# Fitting a minibinder to chloroplast initiation factor IF-1

This site on chloroplast translation initiation factor IF-1 poses a mixed chemical problem. Methionine, leucine and tyrosine offer surface to bury, but beside them lie arginines, whose charges need either water or a polar partner. A binder must cover the first group while accommodating the second.

The target sequence is: MKEQKWIHEGLITESLPNGMFWVRLDNEDPILGYVSGRIRRSSIRILPGDRVKIEVSRYDSTRGRIIYRLRNKDSND

The starting 73-residue minibinder is: MSDEDLDLIEELVFNFLLGKLASKKVREAAKAKMSKKQRRLFDVVYRVYRESDIKNFNIIVDEAIEELEKLEQ

Computed backbone of the complex, before any changes:
Amino acid sequence: MKEQKWIHEGLITESLPNGMFWVRLDNEDPILGYVSGRIRRSSIRILPGDRVKIEVSRYDSTRGRIIYRLRNKDSND
Amino acid sequence: MSDEDLDLIEELVFNFLLGKLASKKVREAAKAKMSKKQRRLFDVVYRVYRESDIKNFNIIVDEAIEELEKLEQ
């Protein structure tokens, strides 16, 4: 089933033992997420402190898919 | 394996780990909305999830991909 999805930005606050992550959106909402396979296959590691783009369903805004890691170093430049 | 298939595998593993697909009624309702190919993916992922010793997202996704690729050979 296809759902409309929104892309948000947030901060990885915690890496969970089951391979999931807590993401704090810029609006302070906590989202439980998993890393998309495209990121994993690209050898990109997601760690606490990383900023990410997360794809969130409008019908369940507490869960999402991490689709992109933002480069904080590049942002500070 | 298509990017759409991988996306489905990942979403299913996520929902299994969250307990969202614990009920057979819920699983059958989800499968009723799927194509024949998607139902096959569902059944493989469910079997891998149930049989996995370690309930970890990345491990179960990788095991499901391996199992599906073996079935395609």
């Amino acid at each position: 089933m296809k759902e409309q999805k929104w892309i948000h930005e947030g901060l990885i606050t915690e890496s969970l033992p089951n391979g999931m992550f807590w993401v704090r959106l810029d609006n302070e909402d906590p989202i439980l997420g998993y890393v998309s396979g495209r990121i994993r296959r690209s050898s990109i590691r997601i760690l606490p402190g990383d900023r990410v783009k997360i794809e969130v369903s409008r019908y369940d805004s507490t869960r999402g898919r991490i689709i992109y890691r933002l480069r904080n170093k590049d942002s500070n430049d | 394996m298509s990017d759409e298939d991988l996306d489905l595998i990942e979403e299913l593993v996520f929902n299994f780990l969250l307990g969202k697909l614990a009920s057979k009624k819920v699983r059958e309702a989800a499968k009723a909305k799927m194509s024949k190919k998607q139902r096959r993916l569902f059944d493989v992922v469910y079997r891998v999830y149930r049989e996995s010793d370690i309930k970890n997202f990345n491990i179960i996704v990788d095991e499901a991909i391996e199992e599906l690729e073996k079935l395609e050979q």

Every structure and binding outcome here is a computational prediction, and none has been measured in an experiment. Each mutant is made from, and compared with, the parent sequence, meaning the best design so far.

In the starting model, the binder's helix 1 lays F14, L17 and L18 against target M20, while its D3 and D7 pair with target arginines. Helix 4 adds a backbone hydrogen bond from F57 to target N18 and a salt bridge from D62 to target R40.

## Helix 1 along the target's strands

Following E11K, predicted binding to the target is reduced. Binder E11, in helix 1, only grazes target Y34, and the lysine mutant cannot be placed on the target with confidence. Turning an acid into a base may be unwelcome near so many arginines, though no specific lost contact explains the result.

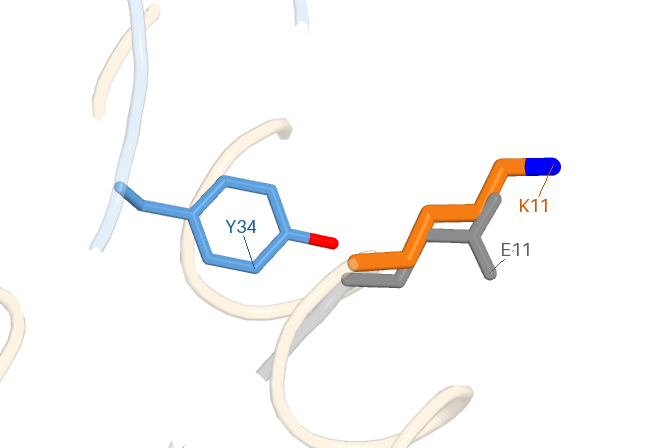
E11K is shown near target Y34, with the old side chain gray, the new one orange and target residues blue. Here and below, any dashes link polar atoms that lie close in one sampled model; the text follows the consensus of the predictions, so the two can differ.

Predicted affinity following D7Q and L18D turns out far lower. In the parent sequence, binder D7 forms a salt bridge with target R65, and L18 rests against target M20 and R63. The mutant has no reliable bound arrangement. Removing a charge pair and putting a charge beside methionine could both be costly, but their effects cannot be separated here.

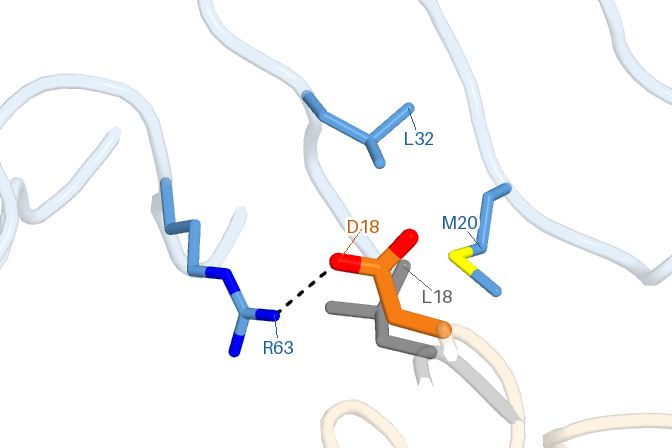
L18D is shown with target M20, L32 and R63.

The modelled outcome of L18Y is a loss of binding. Where leucine lies against target M20 and R63, tyrosine leaves the binder's placement uncertain. A large, rigid ring may fit this spot poorly, and the starting design remains the parent sequence.

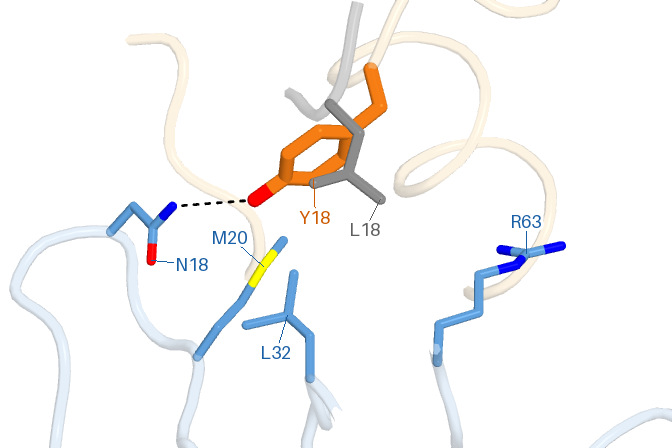
L18Y is shown with target N18, M20, L32 and R63.

## Beside target R40 and R63

Introducing N58D into helix 4 keeps predicted affinity about the same. Asparagine lies against target R40 and hydrogen-bonds to it, while aspartate stays in contact and forms a salt bridge. The added attraction may be offset by the cost of drawing water away from a charged group. The change is not kept.

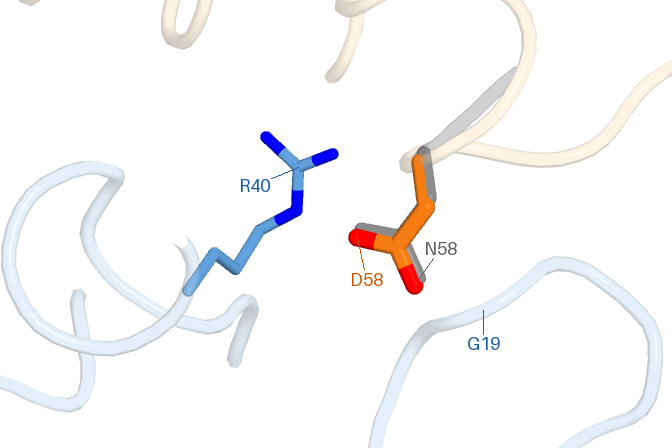
N58D is shown with target G19 and R40.

The prediction for L18T places it above the parent sequence. Threonine retains leucine's contact with target M20 but not its packing against R63, and binder N15 gains a hydrogen bond to that arginine. A smaller, polar side chain plausibly leaves R63 room to find a partner. L18T is carried forward.

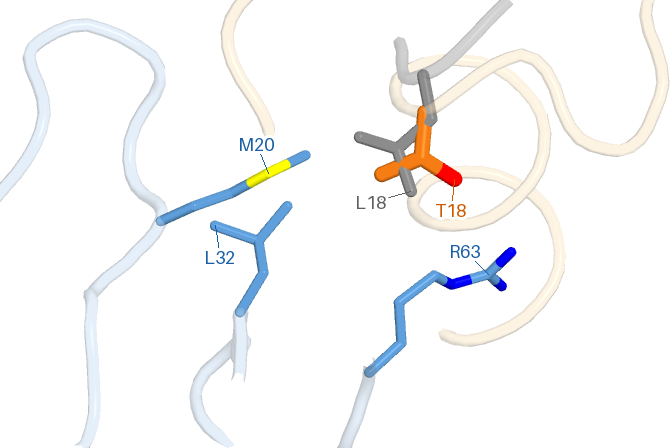
L18T is shown with target M20, L32 and R63.

K20R is computed to be binding-neutral. In the current parent sequence, binder K20, in the loop after helix 1, forms a salt bridge with target D60 and lies against the like-charged target R63. Arginine adds some packing against D60 but preserves both the attraction and the repulsion, which may explain the tie. Lysine stays.

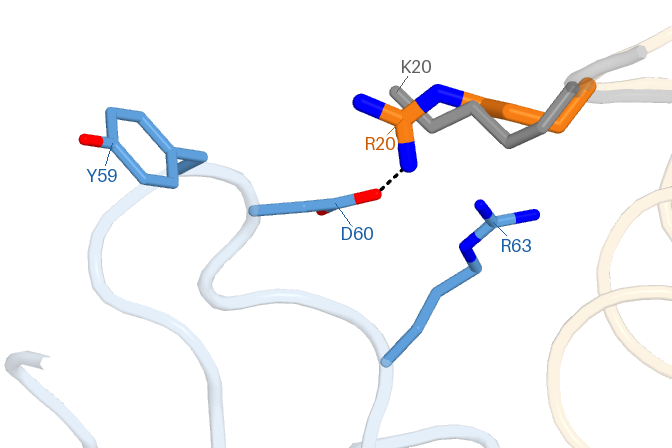
K20R is shown with target Y59, D60 and R63.

## Helix 1 from target R41 to M20

Following F14V and N15W, predicted binding is greatly reduced. Binder F14 spreads across target M20, L32, G33, Y34 and R63, whereas valine reaches only M20 and Y34. Tryptophan gives up N15's hydrogen bond to target R63 and finds no lasting contact. Either loss could matter, and neither change is kept.

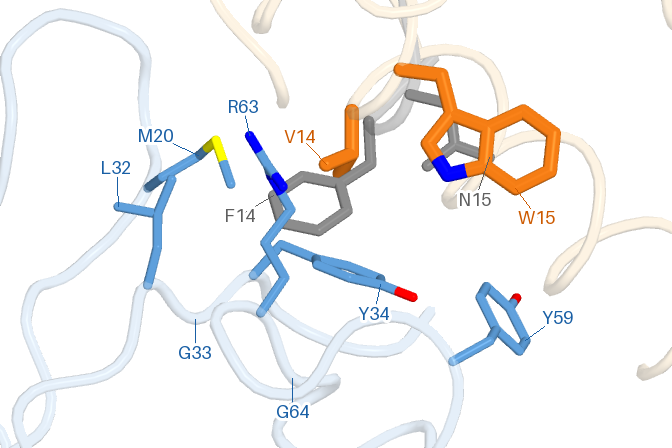
F14V and N15W are shown with target residues including M20, L32, Y34 and R63.

Modelled affinity following E10I turns out essentially unchanged. Binder E10 touches target Y34 and hydrogen-bonds to the backbone of G37. Isoleucine cannot make that bond, but lies against target Y34 and R40. Elsewhere, binder M1 and L6 gain contacts with target R41, while binder N15 loses its hydrogen bond. Gains and losses appear to cancel, and the parent sequence stands.

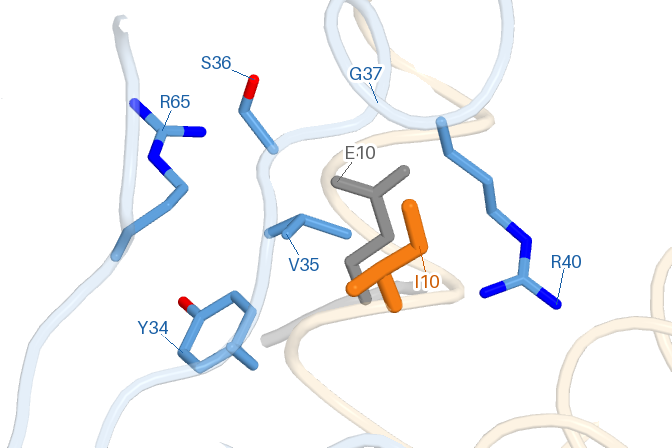
E10I is shown with target residues including Y34, G37 and R40.

The predicted outcome of D3E with E10D is a gain in binding. Binder D3 has no stable contact in the current parent sequence, and the longer glutamate forms a salt bridge with target R41. At position 10, aspartate keeps the contacts with target Y34 and G37 and adds a salt bridge to R40, which loses its polar links to binder N58 and D62. Both changes conserve charge, so better placement of the acids is the likely benefit. They are carried forward together.

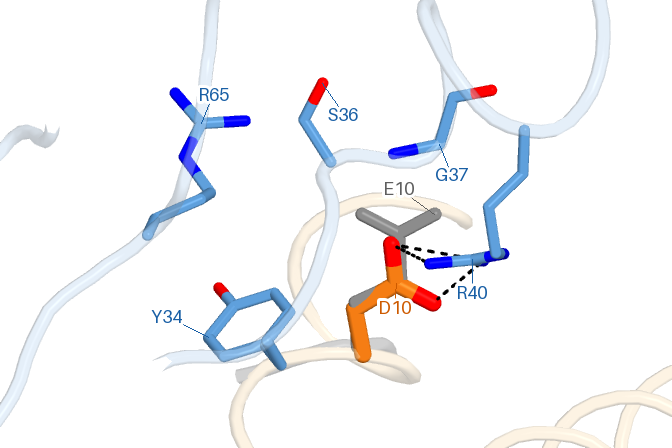
E10D is shown with target Y34, S36, G37, R40 and R65.

Introducing L17M and K20R raises the binder's predicted affinity. Methionine keeps leucine's contact with target M20 and also reaches target N18, while arginine meets target D60 and R63 much as lysine does. Since K20R alone is neutral in an earlier parent sequence, the longer, flexible methionine is the likelier contributor, though it is not tested alone. Both changes join the parent sequence.

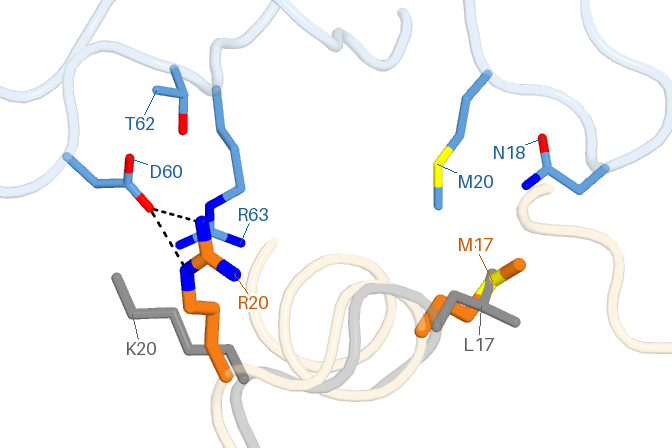
L17M and K20R are shown with target N18, M20, D60, T62 and R63.

The prediction for L6E with M17G places the pair far below the parent sequence. Binder L6 only brushes target R41, and glutamate makes a salt bridge there. Glycine, however, gives up methionine's packing against target N18 and M20 almost entirely, and binder D10 loses its bond to target G37. Lost packing and glycine's tendency to loosen helices may outweigh the new charge pair. Both changes are dropped.

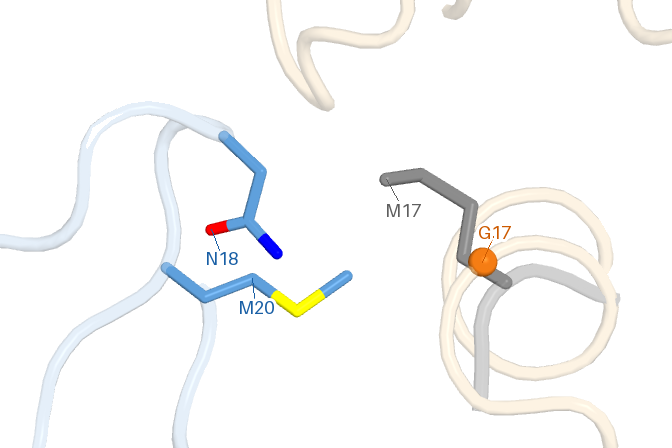
M17G is shown with target N18 and M20.

## The binder's loop and later helices

R20A with F57M is a large predicted loss for binding. Alanine abandons the loop's contacts with target D60 and R63. In helix 4, methionine still touches target Y34, but F57's backbone hydrogen bond to target N18 disappears, as does the salt bridge from binder D10 to target R40. The ring may help position the backbone, although either change could be responsible. Neither is kept.

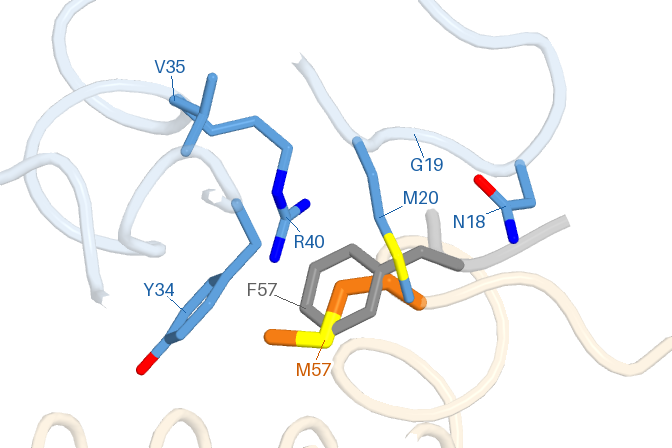
F57M is shown with target residues including N18, Y34 and R40.

Following E51G, computed binding is essentially unaltered. This position in binder helix 3 makes no persistent target contact as either glutamate or glycine, which probably explains its tolerance. The parent sequence keeps E51.

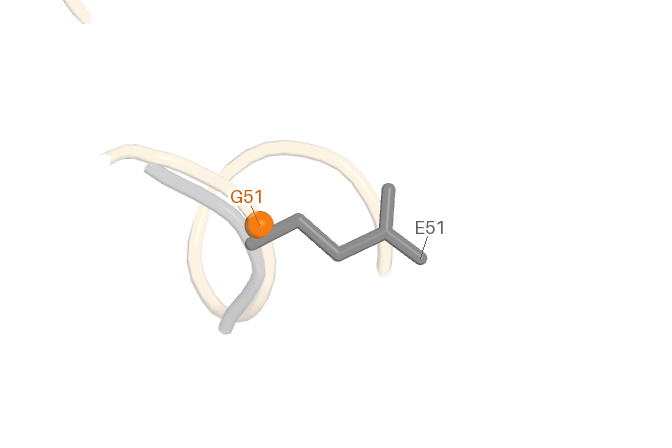
E51G is shown with no target residue close enough to be drawn.

Predicted affinity following L6M and F57Y turns out far lower. Methionine settles against target R41, which leucine only skims. Tyrosine preserves F57's contacts with target N18 and Y34 and adds a hydrogen bond to the backbone of V35. Meanwhile, binder F14 loses contact with target G33, and binder T18 loses packing against target R63. A shift in the binder's seating is possible, but the contacts do not clearly explain so large a drop. The pair is discarded.

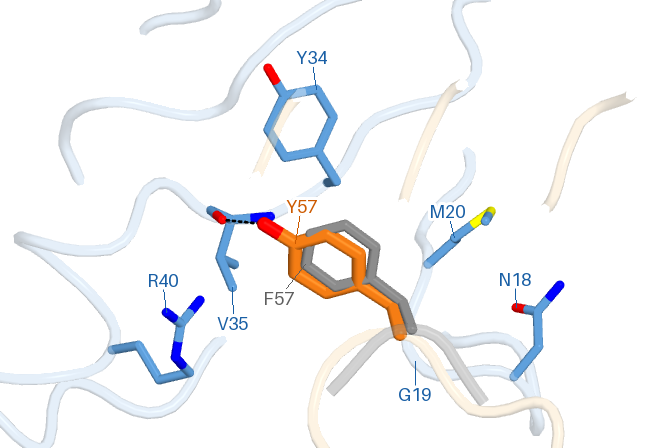
F57Y is shown with target residues including N18, Y34 and V35.

## Helix 1 around target Y34 and R63

The modelled outcome of F14Y with N15W is a large loss of binding. Tyrosine holds on to target M20, Y34 and R63 but loses phenylalanine's contacts with L32 and G33. Tryptophan again removes the hydrogen bond to target R63, and binder T18 loses one that it now makes to the same arginine. Because both mutants at position 14 include N15W, tryptophan could account for much of either loss. The parent sequence is retained.

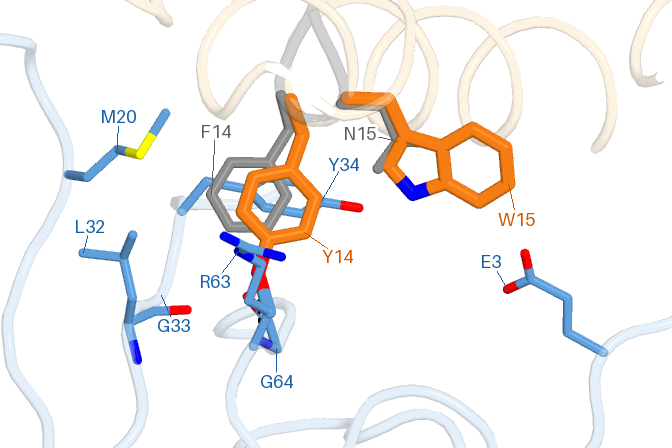
F14Y and N15W are shown with target residues including M20, L32, G33, Y34 and R63.

Introducing E11K into the current parent sequence lowers its predicted affinity. Binder E11 now sits near the like-charged target E3, so a charge reversal looks attractive on paper. Yet lysine makes no salt bridge there and merely grazes target Y34. As in the starting design, the site's overall positive charge may matter more than any single neighbour. E11 stays.

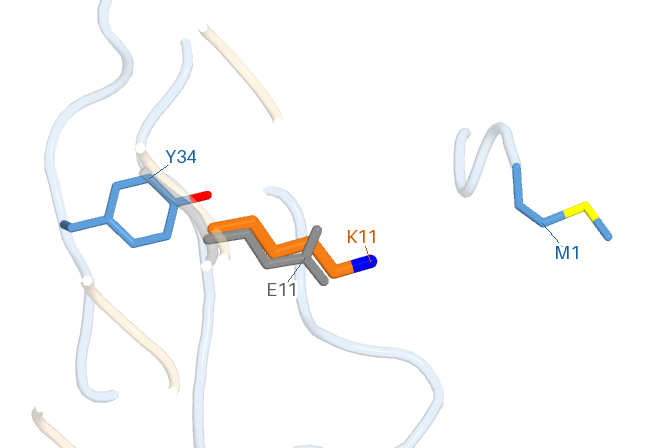
E11K is shown with target M1 and Y34.

The prediction for T18D places it far below the parent sequence. Binder T18 now lies against target M20 and R63 and hydrogen-bonds to R63. Aspartate gains a salt bridge with that arginine but leaves M20, while binder N15 loses its hydrogen bond and binder F14 its contact with target G33. Taken with the leucine and tyrosine results, this suggests that position 18 suits a small, uncharged side chain with some nonpolar surface. Threonine remains.

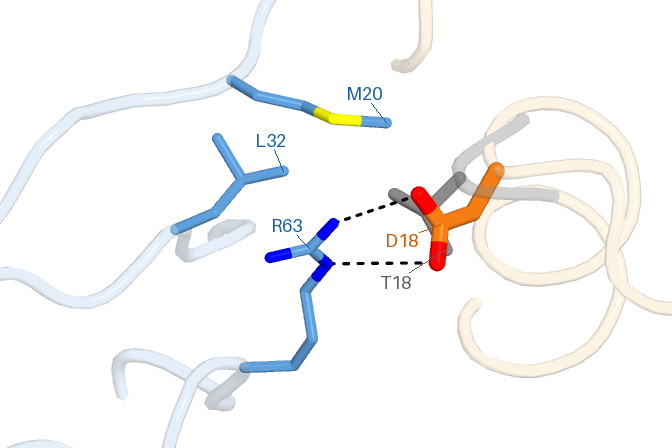
T18D is shown with target M20, L32 and R63.

L6F with D10A is a large computed loss for binding. Phenylalanine covers target G37 and R41, where leucine makes only glancing contact with R41. Alanine still touches target Y34 but loses both the G37 hydrogen bond and the R40 salt bridge. Since E10I is tolerated in an earlier parent sequence, alanine may suffer from offering neither polar bonds nor isoleucine's bulk, though L6F could also contribute. Neither change is kept.

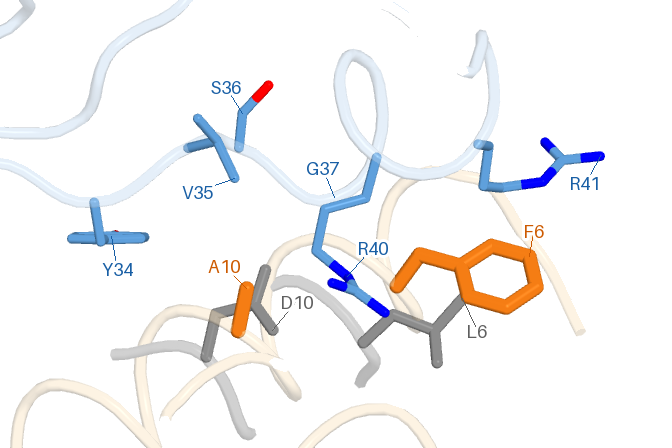
L6F and D10A are shown with target residues including Y34, G37, R40 and R41.

## The interface as a whole

The best design carries D3E, E10D, L17M, L18T and K20R. It is predicted to bind far better than the starting design, and its interface is modelled with confidence.

Its sequence is: MSEEDLDLIDELVFNFMTGRLASKKVREAAKAKMSKKQRRLFDVVYRVYRESDIKNFNIIVDEAIEELEKLEQ

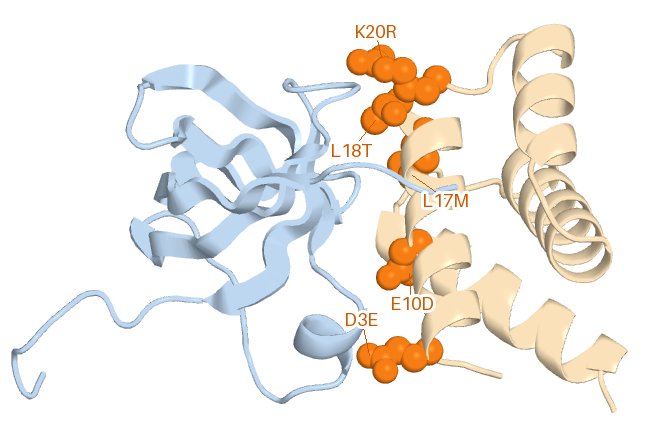
The final complex is shown with the target pale blue, the binder pale orange and the side chains that differ from the start as orange spheres.

The predictions favor a nonpolar centre, with binder F14 across target M20, L32 and Y34, and binder M17 against target N18 and M20. Binder F57 rests on target Y34 and bonds to the backbone of N18. The evidence for these three side chains comes from paired changes, so their individual importance is inferred.

Around that centre, the favored design places binder acids E3, D7 and D10 against target R38, R65 and R40, respectively, in the final model. Target R63 appears better served by neutral hydrogen bonds from binder N15 and T18, while a lysine or arginine at binder position 20 pairs with target D60.

The predictions argue against lysine at binder position 11 and against aspartate or tyrosine at 18. They also disfavor the combinations that put alanine at 10, tryptophan at 15 or glycine at 17, or that replace F14 or F57. An added salt bridge or hydrogen bond is no guarantee of better predicted binding, especially when it comes at the expense of packing at the centre.